The binder covers a largely hydrophobic surface on the glycosyltransferase 2-like domain-containing protein from Cyanophyceae. An exposed target strand, including R98 to V101, runs through the site, with helical L89 and F93 on one side and F112, V116, C119 and L120 on the other. All structures and effects on binding described here come from computation, not measurement.

Target sequence: MVDWRTKTPVAILIYKRPSTTEKVFEAIRQAKPSKLLVVANAPRPDKPGEAEQCAAARAIIEQVDWDCEVLKNYADQHLNCKDRIASGLNWIFENAERAIVFEDDCVPHPTFFSSVMRCLSATRMMNE

Starting binder, 64 residues: QKIEWYEVDLETGQITPIEPKNPSKLYQLAMFIFRENGKLYVTYFLFDNETEKLIIDYREYDLQ

Predicted complex (target, then binder):
Amino acid sequence: MVDWRTKTPVAILIYKRPSTTEKVFEAIRQAKPSKLLVVANAPRPDKPGEAEQCAAARAIIEQVDWDCEVLKNYADQHLNCKDRIASGLNWIFENAERAIVFEDDCVPHPTFFSSVMRCLSATRMMNE
Amino acid sequence: QKIEWYEVDLETGQITPIEPKNPSKLYQLAMFIFRENGKLYVTYFLFDNETEKLIIDYREYDLQ
Repeated sequence: MVDWRTKTPVAILIYKRPSTTEKVFEAIRQAKPSKLLVVANAPRPDKPGEAEQCAAARAIIEQVDWDCEVLKNYADQHLNCKDRIASGLNWIFENAERAIVFEDDCVPHPTFFSSVMRCLSATRMMNE
Repeated sequence: QKIEWYEVDLETGQITPIEPKNPSKLYQLAMFIFRENGKLYVTYFLFDNETEKLIIDYREYDLQ
């Protein structure tokens, strides 16, 4: 039994990088997790174009087209990187006991996702 | 608290324990987090662009 899709949520931390977010999202789509947790930072108000980039990144999440529960924690005001990651991880644990977490700039190689899943199964067994 | 590092050969799937590397030369692809029975388990999946290997940084932490 190695079908993690029904047991392990996937989380993605997004911000202002719609093009790389799209690539990470497509890798997630191929894996078809049954639960997706999305943590999004907010744009800095004094940075031109950033509100549009953040909105574009968030819009990618609306492309979920498989059987998936989607939970969103979208910040209303910009947080620095450390605070957004910490609050995001705390929120993920409020909604799950475990998660695979991706950042929006880490586009996995196509075979990477299957290799990560195999490694997670082995790591979990060593801990149990 | 426990820290263990492994290297994964992506062609064969072989997992080999290794000594920790300088993290400034690795880049994080993902992490797995899991909380159970007063412990936090964190697994970082890192990629070494020079060797093209997947690196696993596995950690256990005791929660209070």

The binder's third strand pairs with the target through backbone hydrogen bonds, from M31, I33 and R35 to target V101, A99 and E97 respectively. Each mutant is built on the best design so far, called the baseline, and compared with it.

One would expect the F45E mutant to bind the target more weakly than the baseline. F45, on the binder's fourth strand, rests against target F112, V116 and L120, whereas the glutamate version cannot be placed on the target with confidence. Burying a charge among these nonpolar side chains is probably costly, and F45 stays.

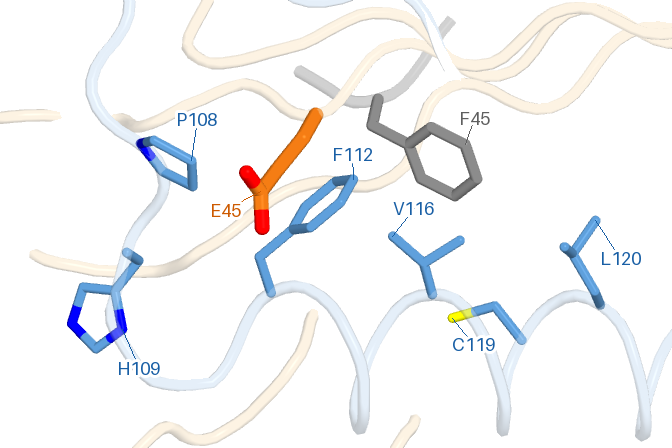
F45E near target F112, V116, C119 and L120, with the old side chain in gray, the new one in orange and target residues in blue. Only one of the repeated predictions is pictured each time, with dashes for its possible hydrogen bonds; some don't hold up in repeat predictions, and the text doesn't count them.

After F32Y, the predicted affinity is higher. In the pairing strand, phenylalanine touches target T8, R98, A99, I100 and L120. Tyrosine keeps all but T8 and also reaches M125 and M126, while binder Y27 gains a hydrogen bond to the backbone of target V107. A ring with a polar tip plausibly suits this border between hydrophobic side chains and a loop. This mutant becomes the baseline.

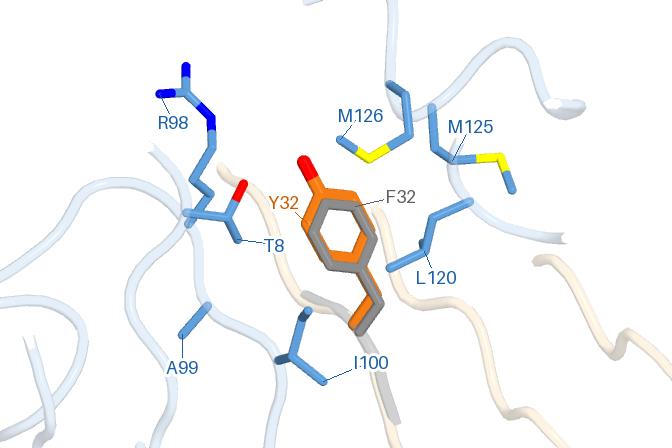
F32Y with target T8, R98, A99, I100, L120, M125 and M126.

Upon F45K, the complex is predicted to form much less readily. The phenylalanine now lies against target V116, C119 and L120, and replacing it again leaves no reliable model of the bound state. With both charges disfavored, the likely requirement here is a nonpolar side chain.

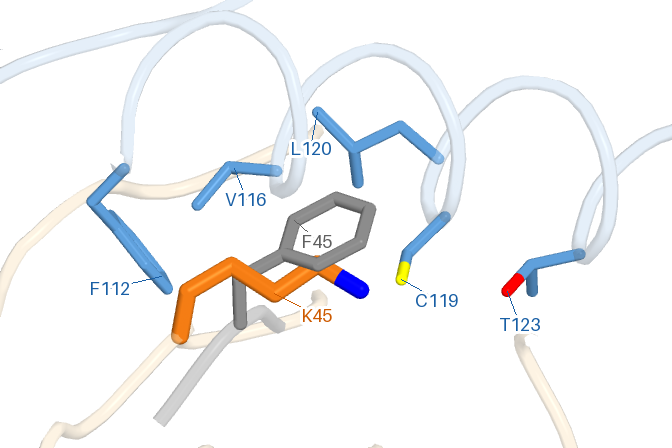
F45K beside target F112, V116, C119, L120 and T123.

The Y32E mutant is expected to bind more weakly. Glutamate forms a salt bridge with target R98 and still touches I100 and L120, but gives up the ring's contacts with A99, M125 and M126. The ion pair apparently cannot make up for the lost packing, so tyrosine remains.

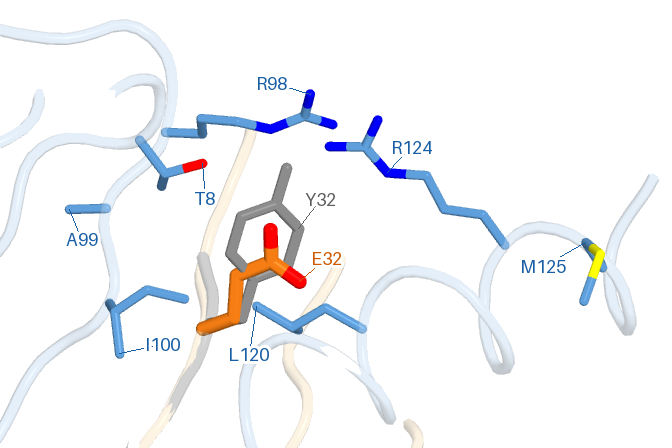
Y32E among target R98, A99, I100, L120 and M125.

After E11K+L29T+F34K, the computed affinity rises. Binder loop position 11 has no lasting target contact as either residue. In the pairing strand, T29 meets target P108 where leucine met F112, and binder A30 and F45 regain contact with F112. K34 keeps the phenylalanine's contact with target R98 but not with E128. The smaller residue at 29 may let its neighbors settle, though no single mutation can be credited. All three are carried forward.

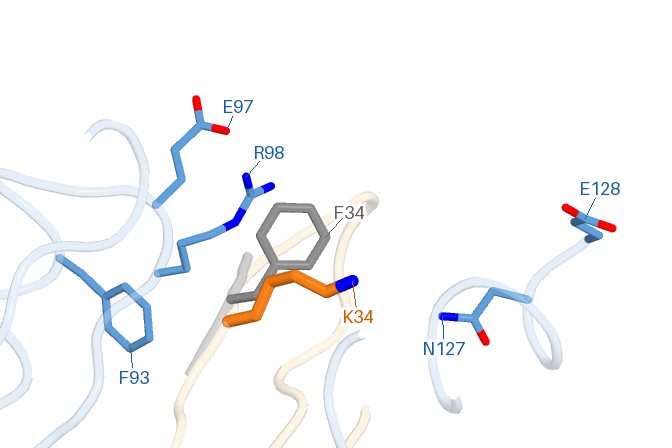
F34K near target F93, E97, R98, N127 and E128.

Upon E19L, the modelled complex forms less readily. Neither residue at this binder loop position touches the target consistently, so the contacts offer no explanation. The baseline keeps E19.

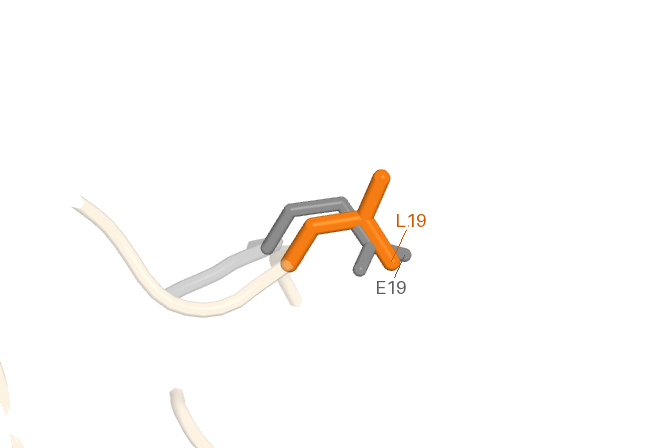
E19L, with no target residue close enough to be drawn.

One would expect R35Y to weaken binding greatly. Tyrosine preserves the backbone pairing with target E97 and the contact with F93, but lacks the arginine's hydrogen bond to the F93 backbone. Binder M31 also loses touch with target L89. A flexible hydrogen-bond donor may fit this end of the pairing strand better than a rigid ring, and R35 is retained.

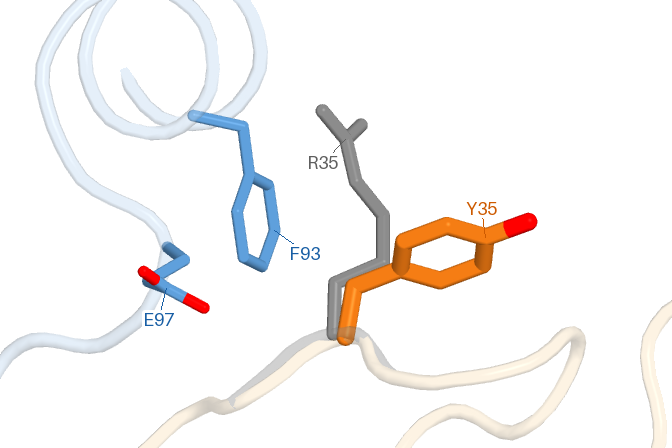
R35Y next to target F93 and E97.

After D9E+M31A, the predicted affinity is lower. Position 9, on the binder's first strand, makes no stable target contact before or after. A31 maintains the backbone bond to target V101 but is too short to lie against L89 and V101 as methionine does. That lost packing is the likelier cause, although the mutations are not separated. Neither is kept.

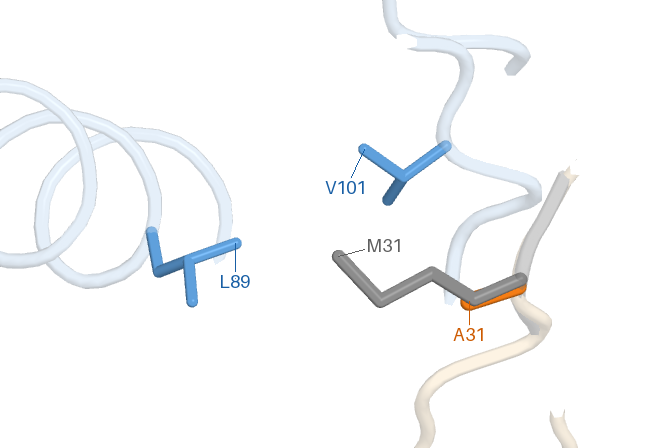
M31A facing target L89 and V101.

Upon L10E, the complex is predicted to form far less readily. Leucine and glutamate alike only graze target T111, S115 and R118 from a binder loop, and the contacts do not account for so large a drop. The leucine might support the binder's own structure, and it stays.

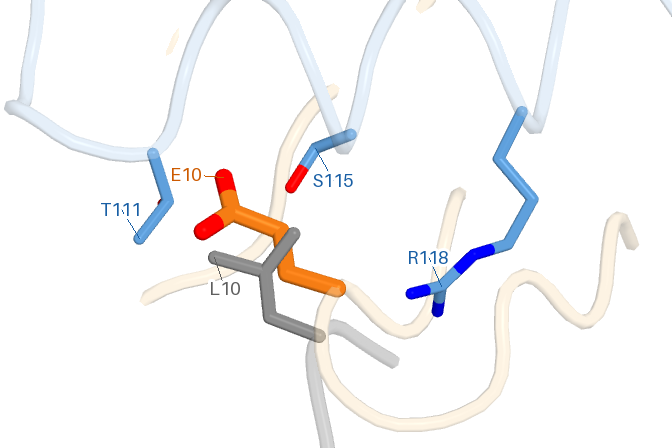
L10E near target T111, S115 and R118.

The G13Y+Y32V mutant is expected to bind much more weakly. On the binder's second strand, G13 just brushes target R118, while tyrosine leans on S115 and R118 and hydrogen-bonds to S115. At binder position 32, valine keeps target L120 and picks up I100 and M125, but loses T8, R98 and A99. Removing the ring could be responsible, as could replacing a conformationally permissive glycine. Both mutations are dropped.

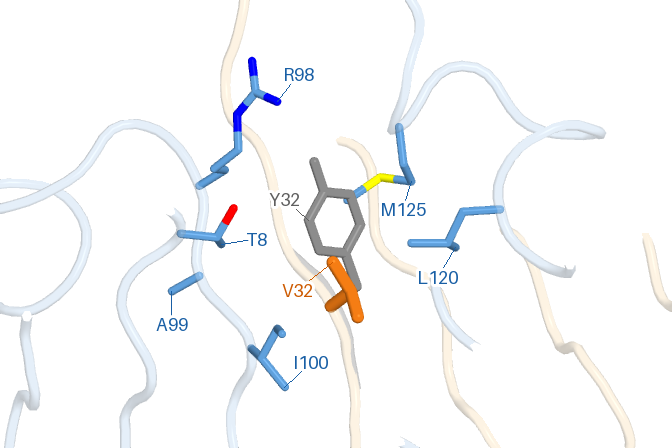
Y32V with target T8, R98, A99, I100, L120 and M125.

After M31Y+I56V, the modelled affinity is higher. Y31 retains the backbone bond and side-chain contact with target V101, and trades L89 for packing and a hydrogen bond with E103. On the binder's fifth strand, V56 touches target M125, where isoleucine had no consistent partner. Binder I15 also reaches M125, and Y32 bonds to the backbone of target M126. A hydroxyl suits the acidic E103, but either mutation may drive the gain. The pair enters the baseline.

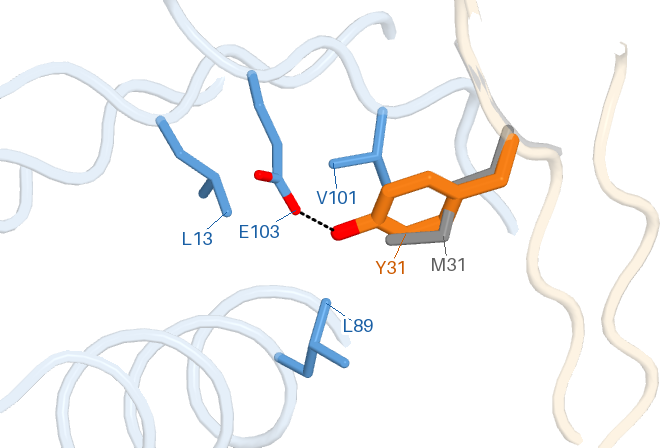
M31Y among target L13, L89, V101 and E103.

Upon L40I, the computed complex forms much less readily. L40, on the binder's fourth strand, sits against target F93, a contact that isoleucine does not sustain. Binder K2, E4 and Y6 also lose their contacts with target R124. Since the two side chains are isomers, shape is probably what matters, and leucine is kept.

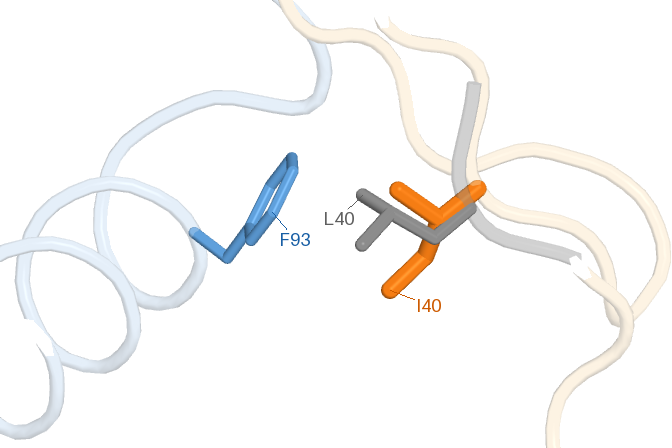
L40I beside target F93.

One would expect Y32A to bind far more weakly than the baseline. The tyrosine now contacts target R98 and M126 and hydrogen-bonds to E128 and the M126 backbone. Alanine merely skims A99, I100, L120 and M125, and binder Y6 loses target R124 and M125. This single mutation supports the need for a large side chain here, and Y32 stays.

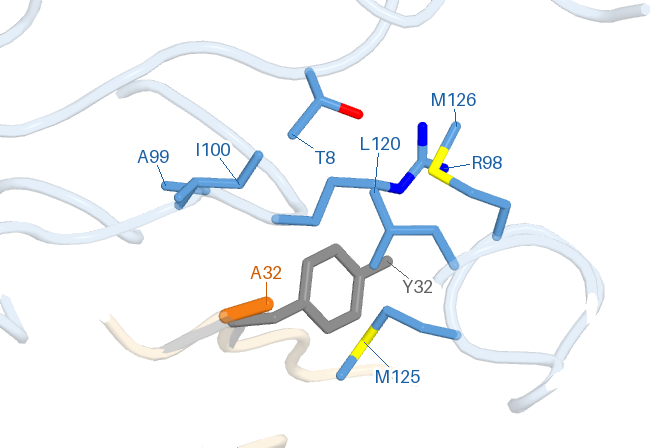
Y32A surrounded by target R98, A99, I100, L120, M125 and M126.

After E19L+L26K+D48N, the predicted affinity is much lower. Binder loop positions 19 and 26 and fourth-strand position 48 have no persistent target contacts in either form. Elsewhere, binder Y6 and L10 lose contacts while Y32 and K34 gain some, which gives no clear cause. None of the three is adopted.

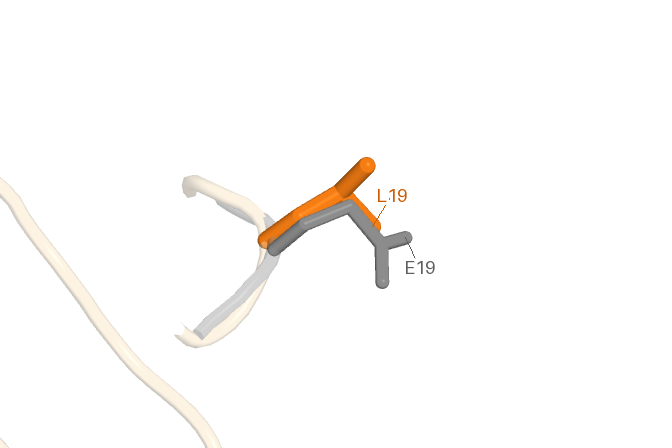
E19L, with no target residue in drawing range.

Upon I3L, the complex is predicted to form less readily. This position on the binder's first strand lacks a regular target partner as either residue, leaving the result unexplained by contacts. Isoleucine's preference for strands may play a part, and I3 remains.

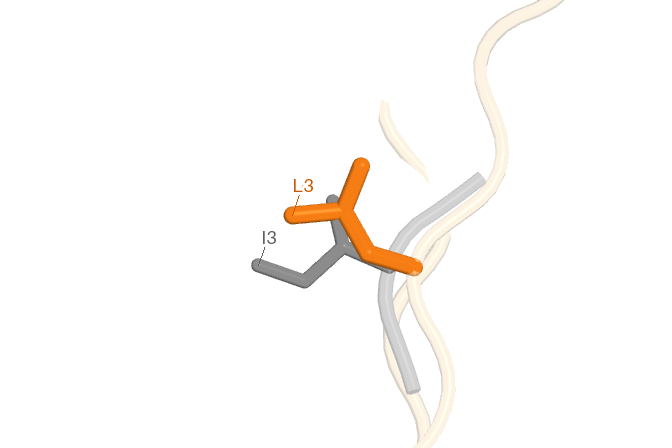
I3L, with no target residue near enough to show.

E19L alone, on the current baseline, is expected to weaken binding greatly. Position 19 still has no lasting target contact, though binder K2, E4 and Y6 part from target R124 and binder L54 gains target S115. Any effect is presumably indirect, but every mutant containing L19 fares worse, and glutamate is retained.

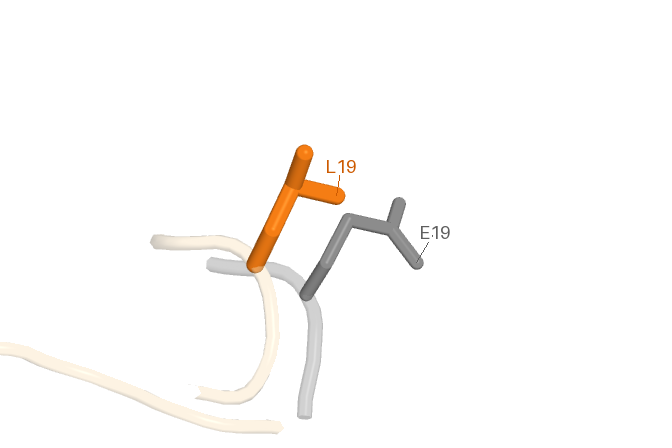
E19L, again with no target residue close enough to appear.

After Y32L, the computed affinity is lower. Leucine still touches target M126 but loses R98 and cannot make the tyrosine's hydrogen bonds to E128 and the M126 backbone. The contacts of binder K2, E4 and Y6 with target R124 disappear too. Hydrophobic bulk seems to replace only part of what tyrosine supplies, so the baseline is unchanged.

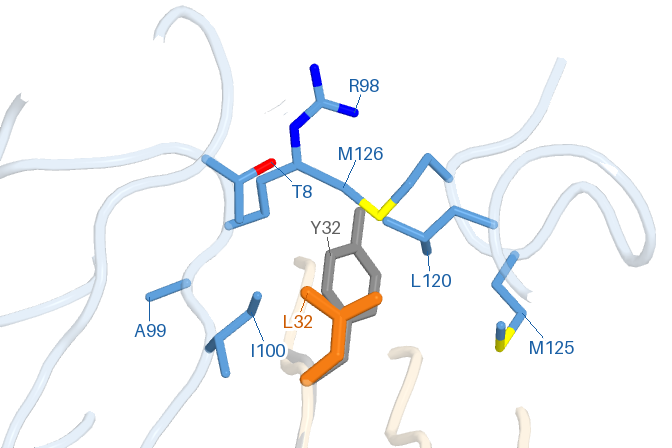
Y32L amid target R98, A99, I100, L120, M125 and M126.

The best design overall carries E11K+L29T+M31Y+F32Y+F34K+I56V. It is predicted to bind much more tightly than the starting binder, and its interface is modelled with confidence.

Final binder: QKIEWYEVDLKTGQITPIEPKNPSKLYQTAYYIKRENGKLYVTYFLFDNETEKLIVDYREYDLQ

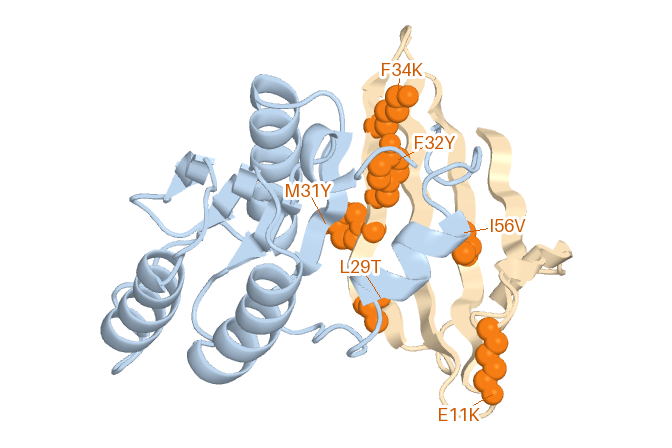
The final complex, with the target in pale blue, the binder in pale orange and side chains that differ from the start as orange spheres.

For this target, the predictions favor a binder strand whose positions 31, 33 and 35 pair with the backbone of target V101, A99 and E97. Binder position 32 does best as tyrosine, combining a large ring with hydrogen bonds to the target's C-terminal loop. Position 31 appears to suit a sizeable side chain over target V101, with tyrosine also reaching E103, although it was only changed alongside other mutations. Binder F45 covers the nonpolar patch at target F112, V116 and L120, while L40 and R35 flank target F93 and are preferred over isoleucine and tyrosine respectively. In the final model, binder E4, Y6, Y58 and E60 also offer polar partners to target R124, though none was varied.

The predictions argue against a charge at binder position 45, a small, aliphatic or acidic residue at 32, and glutamate at 10. They also favor keeping binder I3 and E19, since even positions without steady target contacts can lower the predicted affinity when changed.